Client: The target is odorant binding protein 33 from Cylas formicarius, and the binder is a nanobody.

Target sequence: MKTTILVCTVLLGYVVAAPQYTAEYFKVHQECQADSKYLISDMTVFQELEYEKKKPSEVKIPSNFNDHMFCMYNKLGIVDDKGKINESVAVDKLKSFFEKPSSSATIVAECSASASASTGAAAVSGAFYFCLLESFA

Starting nanobody: QVQLQESGGGLVQAGGSLRLSCAASGFTSGITVTGWYRQAPGKEREFVAAITKDGDTLYADSVKGRFTISRDNAKNTVYLQMNSLKPEDTAVYYCAAFKASRRDFSNYWGQGTQVTVSS

In silico complex, binder last:
């Protein structure tokens, strides 16, 4: 006797459980990838963190990862050259990344406070990314 | 993997129009954003326009109101309609796409198509 299990897949919940990149994020990403200092040549780091939801301790983080995130966030107006985070700009530019976009202001404020303990704009940017990552879609 | 092929470039007089096409082939499922960049001789590559899979668009200030980006999902093709062309629009135009999926998280670039706008 054959047992058939009908799986009713919630299509949007399973397919789109990942950050939603904007056209502006794409633009800035291409600009950062054009500079060898900021280039991430093996993009599997983002696939593993953002799509596969691996813990950062399980992922090979490129040595220039913080520099890449600084390039991204600086060009988006989120982090200035001194490492100061502009929270309202971060909310505006990143809200589509979060599982709960309505909580963006709270998430950004908490991660901004945590990341600002880092020394230097690159370290701030990397810390901000990893804090926000916990709340990505 | 994905291949991008631009077409539709050429020589046109100022004030004229051209339509560029970017045809994607290969494993195109998962392309989330497609855009256009351009590079004139001796200058850095600059952003022109982009469109998301959801239809949201972004334009460089220098092309707003003159250029329109659109997509035809059935043909896996993104278009750049360029109107009111100026000599400063002369450049090689490159198509770029970002793919995000569980198996492929990559940027793809075409080989470029020349646009020349004569005065």
């Amino acid at each position: 006797m054959k047992t058939t299990i009908l799986v009713c897949t919630v299509l949007l919940g399973y397919v789109v459980a990942a950050p939603q990149y904007t056209a502006e994020y794409f633009k800035v990403h291409q600009e950062c990838q054009a500079d060898s200092k900021y280039l991430i040549s093996d993009m599997t780091v983002f696939q593993e963190l953002e799509y596969e939801k691996k813990k950062p301790s399980e992922v090979k983080i490129p040595s220039n990862f913080n520099d890449h995130m600084f390039c991204m966030y600086n060009k988006l107006g989120i982090v200035d050259d001194k490492g100061k985070i502009n929270e309202s700009v971060a909310v505006d530019k990143l809200k589509s990344f979060f599982e709960k976009p309505s909580s963006s202001a709270t998430i950004v404020a908490e991660c901004s406070a945590s990341a600002s303990a880092s020394t230097g704009a690159a370290a701030v940017s990397g810390a901000f990314y990893f804090c926000l990552l916990e709340s990505f879609a | 993997q994905v291949q991008l092929q631009e077409s539709g470039g050429g020589l046109v007089q100022a004030g004229g129009s051209l339509r560029l096409s970017c045809a994607a082939s290969g494993f195109t499922s998962g392309i989330t954003v497609t855009g256009w960049y351009r590079q004139a001789p001796g200058k850095e590559r600059e952003f022109v326009a982009a469109i998301t899979k959801d239809g949201d668009t972004l334009y460089a200030d220098s092309v707003k109101g003159r250029f329109t980006i659109s997509r035809d999902n059935a043909k896996n093709t993104v278009y750049l309609q360029m109107n009111s062309l100026k000599p400063e629009d002369t450049a090689v135009y490159y198509c770029a796409a970002f793919k995000a999926s569980r198996r492929d998280f990559s940027n793809y670039w075409g080989q470029g198509t020349q646009v020349t706008v004569s005065s």

Where is the site?

Consultant: It is mostly helical, with target A23, F26, K27 and Q30 in one stretch and M43, F46, Q47 and Y51 in another, plus a loop carrying Y21. Numbering runs sequentially along each chain, without an antibody scheme. All structures and outcomes here are computed predictions, so experiments might show something different.

Client: What does A100→Y, in the nanobody's CDR3, do?

Consultant: Predicted affinity decreases. Alanine only grazes target Y51, whereas tyrosine lies against A18, Y21 and Y51. Elsewhere, binder D56 gains a hydrogen bond to the target's A23 backbone, but binder Y37 loses its bond to the K27 backbone and binder W109 leaves Q30. The large ring may win its contacts by shifting the rest of the interface. Alanine stays.

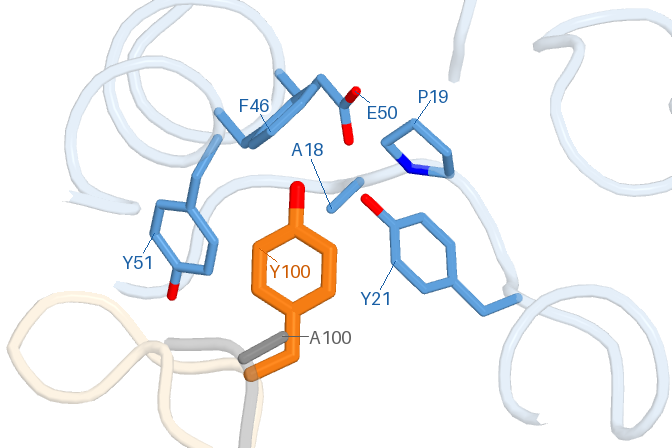
A100→Y near target A18, Y21 and Y51, with the old side chain gray, the new one orange and target residues blue. The close-ups each come from a single predicted structure, whose polar contacts are dashed; the description keeps to bonds found in a majority of the models.

Client: And L58→I, in CDR2?

Consultant: It is inferior by the score. Leucine rests on target A23, E24 and K27. Isoleucine, which branches closer to the backbone, no longer reaches K27, and a new hydrogen bond from binder D56 to the target's A23 backbone does not compensate. Shape seems to matter even between isomers, so leucine remains.

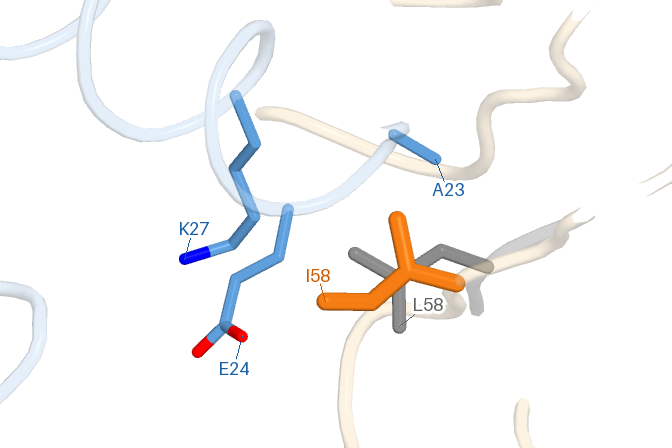
L58→I beside target A23, E24 and K27.

Client: How does A100→S fare?

Consultant: Predicted affinity is essentially unchanged. Serine, like alanine, just brushes target Y51, and its hydroxyl finds no steady partner across the interface. The starting design is still the best design so far.

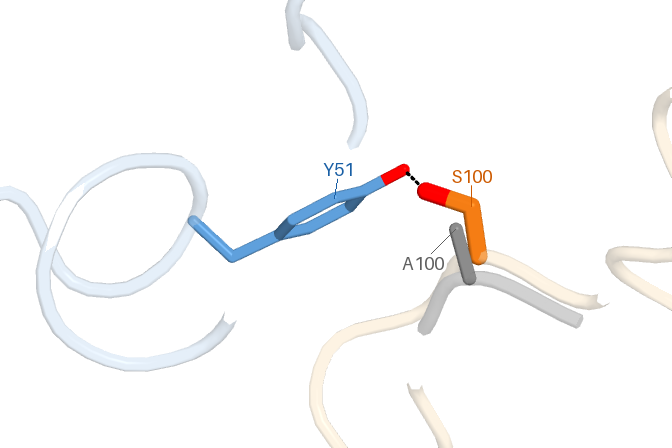
A100→S beside target Y51.

Client: What about G35→E, in CDR1?

Consultant: The modelled interface deteriorates sharply, and the mutation is dropped. Glycine sits at the edge of contact with target F26. The glutamate variant cannot be placed reliably, so its contacts are unknown, but a long, charged side chain plausibly finds neither room nor water beside that ring.

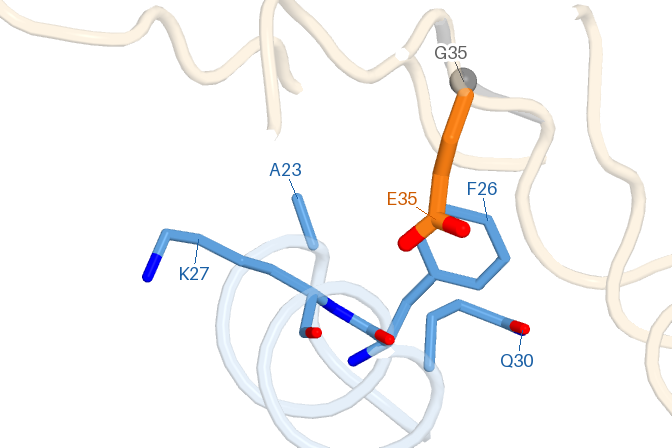
G35→E, with the variant laid onto the earlier design's pose, near target A23, F26, K27 and Q30.

Client: What comes of R102→N, in CDR3?

Consultant: It is level by the score and is not adopted. Both residues lean on target Y51 and hydrogen-bond to Q47 through their own backbone, which may explain the tolerance. Binder Y37 loses its bond to the target's K27 backbone at no evident cost.

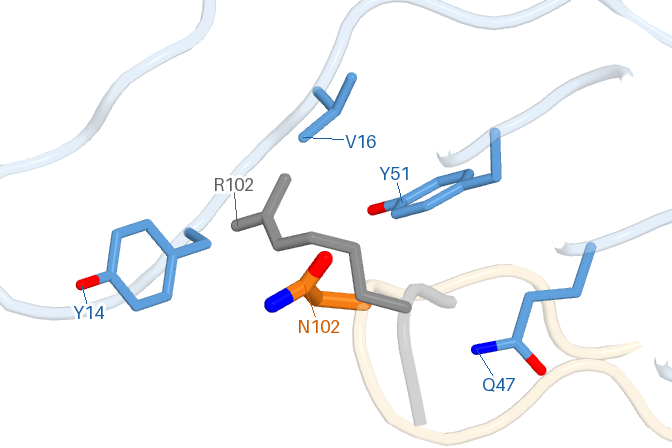
R102→N with target Y14, V16, Q47 and Y51.

Client: And R103→G, next door?

Consultant: The predicted effect is neutral, so arginine stays. Either residue has only marginal contact with target Q47, suggesting that this side chain contributes little. The backbone hydrogen bond from binder R102 to Q47 disappears without a clear penalty.

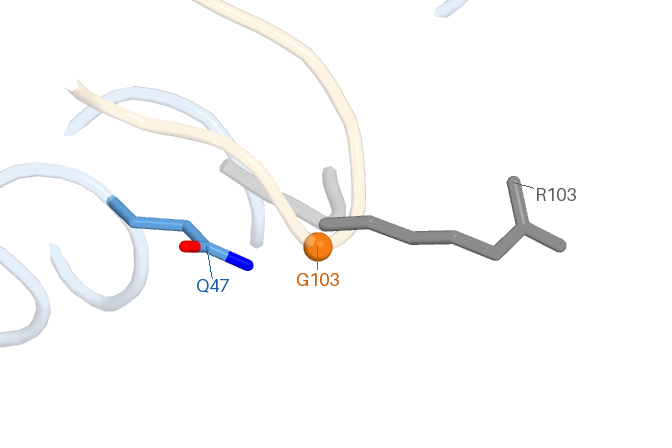
R103→G beside target Q47.

Client: The next step is F105→Y, also in CDR3. What happens?

Consultant: Predicted affinity increases. The ring keeps its place against target M43, F46 and Q47, and the residue now hydrogen-bonds to target Y21 and E50. Binder V33 also gains contact with Y21, while binder Y37 loses its bond to the K27 backbone. Tyrosine appears to suit a nonpolar patch with polar groups at its rim. This becomes the best design so far.

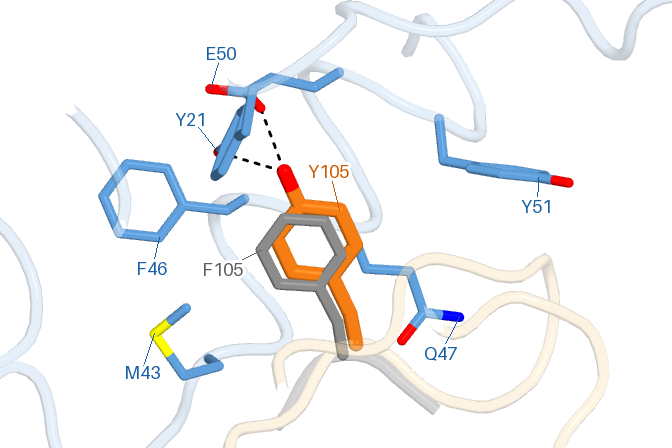
F105→Y among target Y21, M43, F46, Q47 and E50.

Client: On that background, what does R103→D do?

Consultant: The modelled interface is about as good as before, and the mutation is not kept. Aspartate skims target Q47 just as arginine does, although binder V33 loses contact with target Y21, and binder Y37 with target F26. Even a charge reversal seems to matter little here.

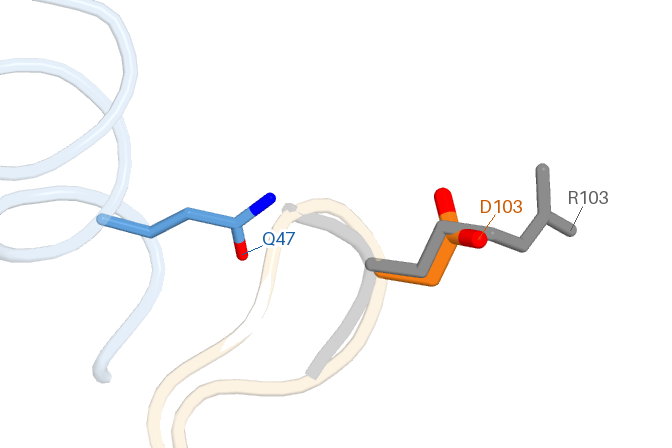
R103→D beside target Q47.

Client: How about G35→Q?

Consultant: The predicted effect is strongly negative. Where glycine lightly touches target F26, glutamine leaves the nanobody without a dependable pose. Since glutamine is uncharged, glutamate's charge is unlikely to be the whole problem at this position, and bulk is the likelier cause.

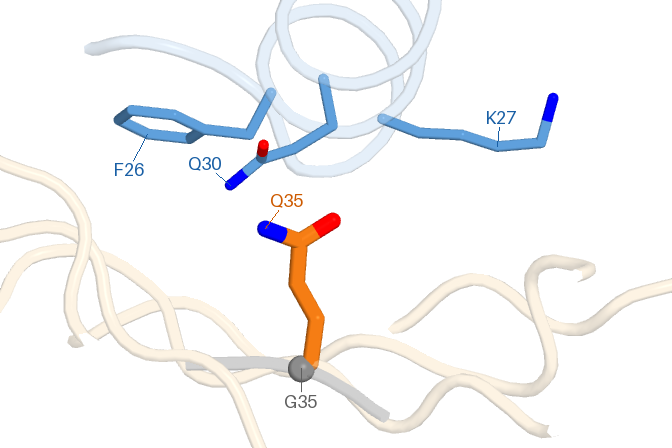
G35→Q near target F26, K27 and Q30.

Client: And G35→S?

Consultant: It is far inferior by the score, so glycine is retained. Serine itself still only grazes target F26, but binder Y37 and A50 both lose their contact with that ring, and binder V33 parts from target Y21. Together, the substitutions suggest that even a small side chain disturbs the fit around F26, or that the backbone here needs glycine's freedom.

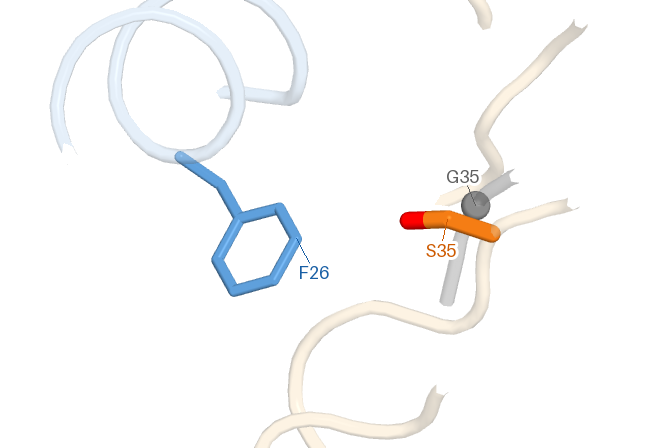
G35→S beside target F26.

Client: What is the result of T32→Q, in CDR1?

Consultant: The modelled interface improves. Threonine makes no lasting contact with the target, while the longer glutamine reaches just to P19, Y21 and Y51. Binder Y105 also settles against target Y51, though binder W109 comes away from Q30. Glutamine's own contacts are light, so some of the benefit may be indirect. The best design so far now carries T32→Q + F105→Y.

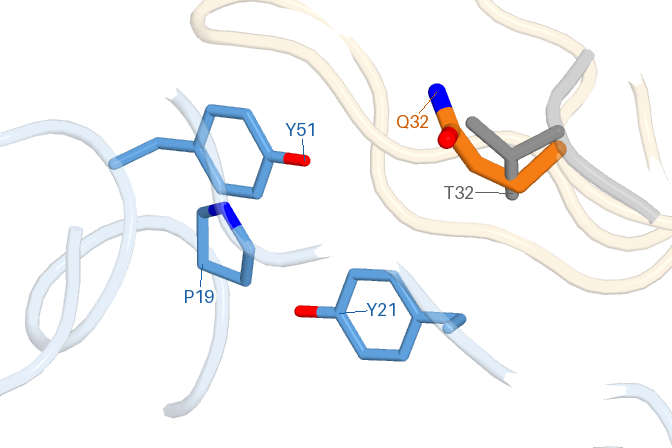
T32→Q near target P19, Y21 and Y51.

Client: What about F98→L, in CDR3?

Consultant: It is superior by the score. Leucine sits against target Y21 and F26, as phenylalanine does. Binder N107 gains contact with target M43, while binder Y105 loses its hydrogen bond to E50. These changes don't clearly explain the gain, though a smaller hydrophobic residue may let CDR3 sit more comfortably. The mutation is carried forward with the other two.

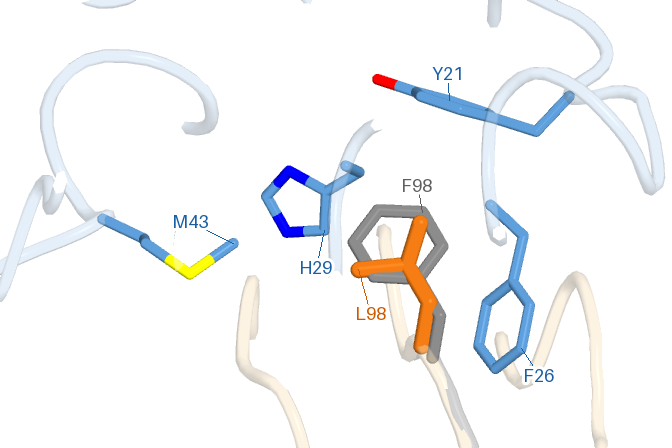
F98→L among target Y21, F26, H29 and M43.

Client: How does A100→I compare with that design?

Consultant: Predicted affinity decreases greatly. By now, alanine rests on target Y51 and hydrogen-bonds to it through the binder backbone. Isoleucine gives up both interactions and meets Y21 instead. Binder R102 and Y105 also lose their links to Y51, and binder V33 its contact with Y21, although Y105 regains the bond to target E50. The branched side chain probably pushes Y51 away from CDR3, and alanine stays.

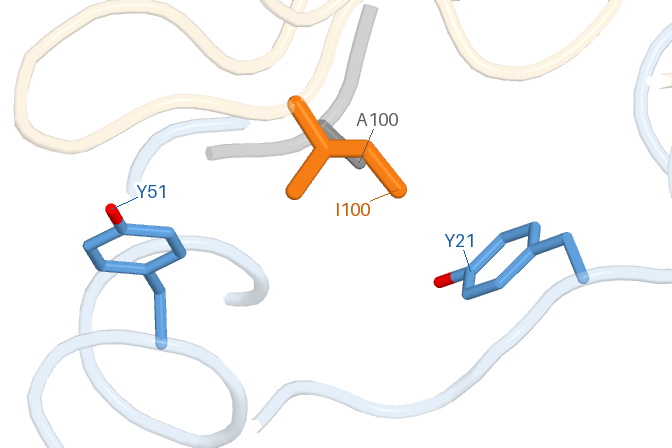
A100→I with target Y21 and Y51.

Client: What does Y105→P give?

Consultant: A large deterioration of the modelled interface, so tyrosine is kept. It hydrogen-bonds to target Y21 and lies against Y21, M43, F46, Q47 and Y51, whereas the proline variant has no trustworthy placement. Proline removes the aromatic ring and restricts the loop's backbone, and either could be responsible.

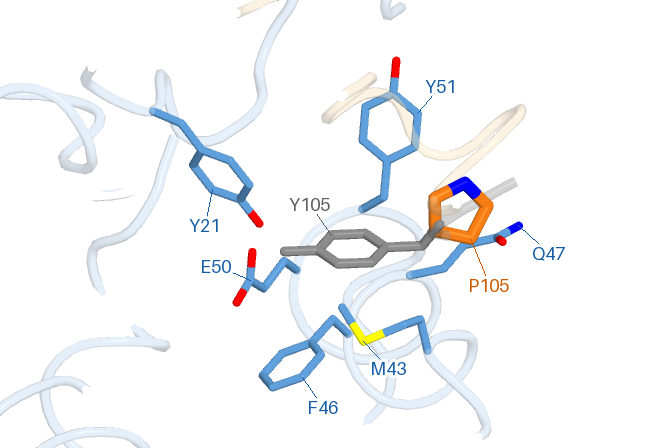
Y105→P among target Y21, M43, F46, Q47 and Y51.

Client: And R102→G?

Consultant: By the score, it is much inferior. In the best design so far, arginine hydrogen-bonds to the backbone of target Y51 and runs alongside E52. Glycine keeps only the bond from its own backbone to Q47. The lost contacts, perhaps with a floppier loop, are the likely cost. Asparagine's neutral result belongs to an earlier background, where arginine has neither that Y51 bond nor the E52 contact.

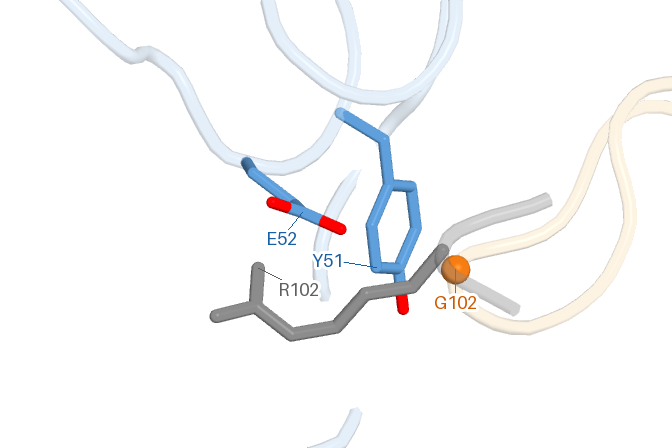
R102→G beside target Y51 and E52.

Client: What happens with R102→F?

Consultant: The predicted effect is negative, though less so than with glycine. Phenylalanine retains the backbone bond to target Q47 and covers Y51 and E52, but its ring cannot donate a hydrogen bond to the Y51 backbone. Surface contact seems to replace only part of what arginine supplies, and arginine remains.

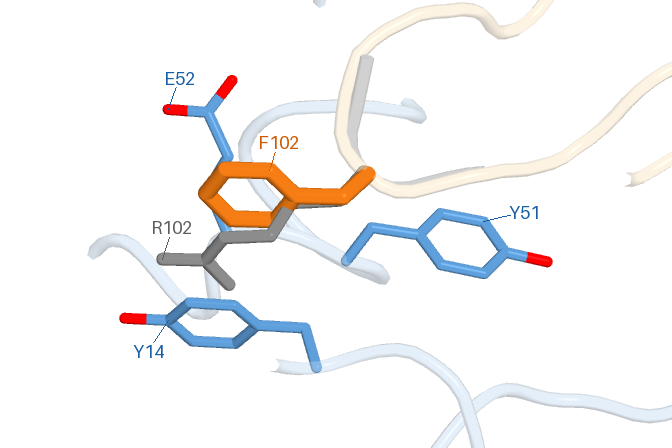
R102→F near target Y14, Y51 and E52.

Client: What about K53→N, in CDR2?

Consultant: Predicted affinity holds about steady, and the mutation is not taken up. Lysine's hydrogen bond to target Q20 goes, and asparagine finds no stable replacement. Binder Q32 trades its packing against target Y21 for hydrogen bonds to Y51 and the backbones of P19 and Y21, while binder A100 loses its backbone bond to Y51. The gains and losses may simply cancel.

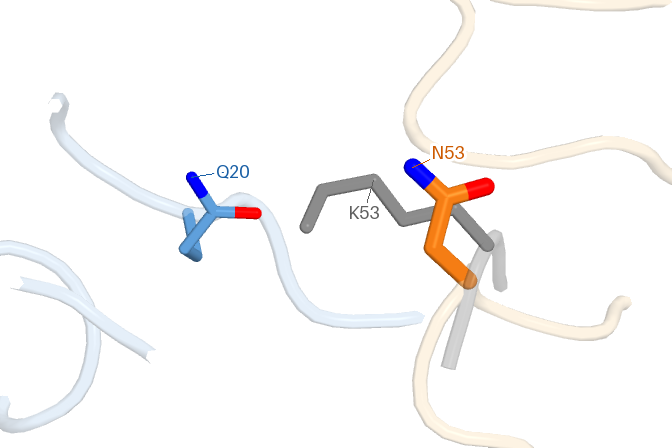
K53→N beside target Q20.

Client: Which design comes out best overall?

Consultant: The one carrying T32→Q + F98→L + F105→Y. It is far superior to the start by the score, and its interface is predicted with confidence.

Final nanobody: QVQLQESGGGLVQAGGSLRLSCAASGFTSGIQVTGWYRQAPGKEREFVAAITKDGDTLYADSVKGRFTISRDNAKNTVYLQMNSLKPEDTAVYYCAALKASRRDYSNYWGQGTQVTVSS

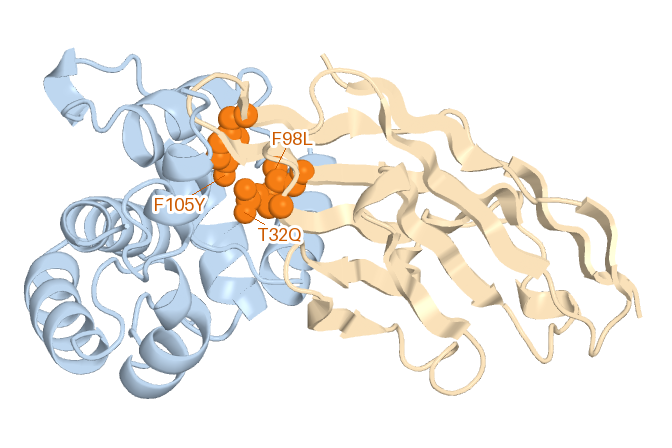
The whole final complex, with the target pale blue, the binder pale orange and the side chains of T32→Q + F98→L + F105→Y as orange spheres.

Client: So what does this target want from a binder?

Consultant: The predictions favor a close fit around the target's aromatic residues Y21, F26 and Y51. At binder position 105 they favor tyrosine, whose ring covers the patch around target M43 and F46 while its hydroxyl can reach Y21. Modest hydrophobic side chains suit the region around target F26: leucine is preferred to phenylalanine at binder position 98, alongside V33 and A50. Glutamine at 32 extends the binder onto target Y21.

Near target Y51, they favor a small residue at binder position 100 and arginine at 102, which offers both reach and a hydrogen-bond donor. Leucine at 58 spans target A23, E24 and K27. Binder Y37, F47, T52 and N107 also contribute contacts, though no step tests them. Position 103 tolerates the changes tried, as does 53.

The things to avoid, on these predictions, are replacing binder G35, adding bulk at 100, swapping L58 for isoleucine, putting proline at 105, and using glycine or phenylalanine at 102. Extra contacts at a mutated residue need not raise predicted affinity, so each mutation is best judged by what happens across the whole interface.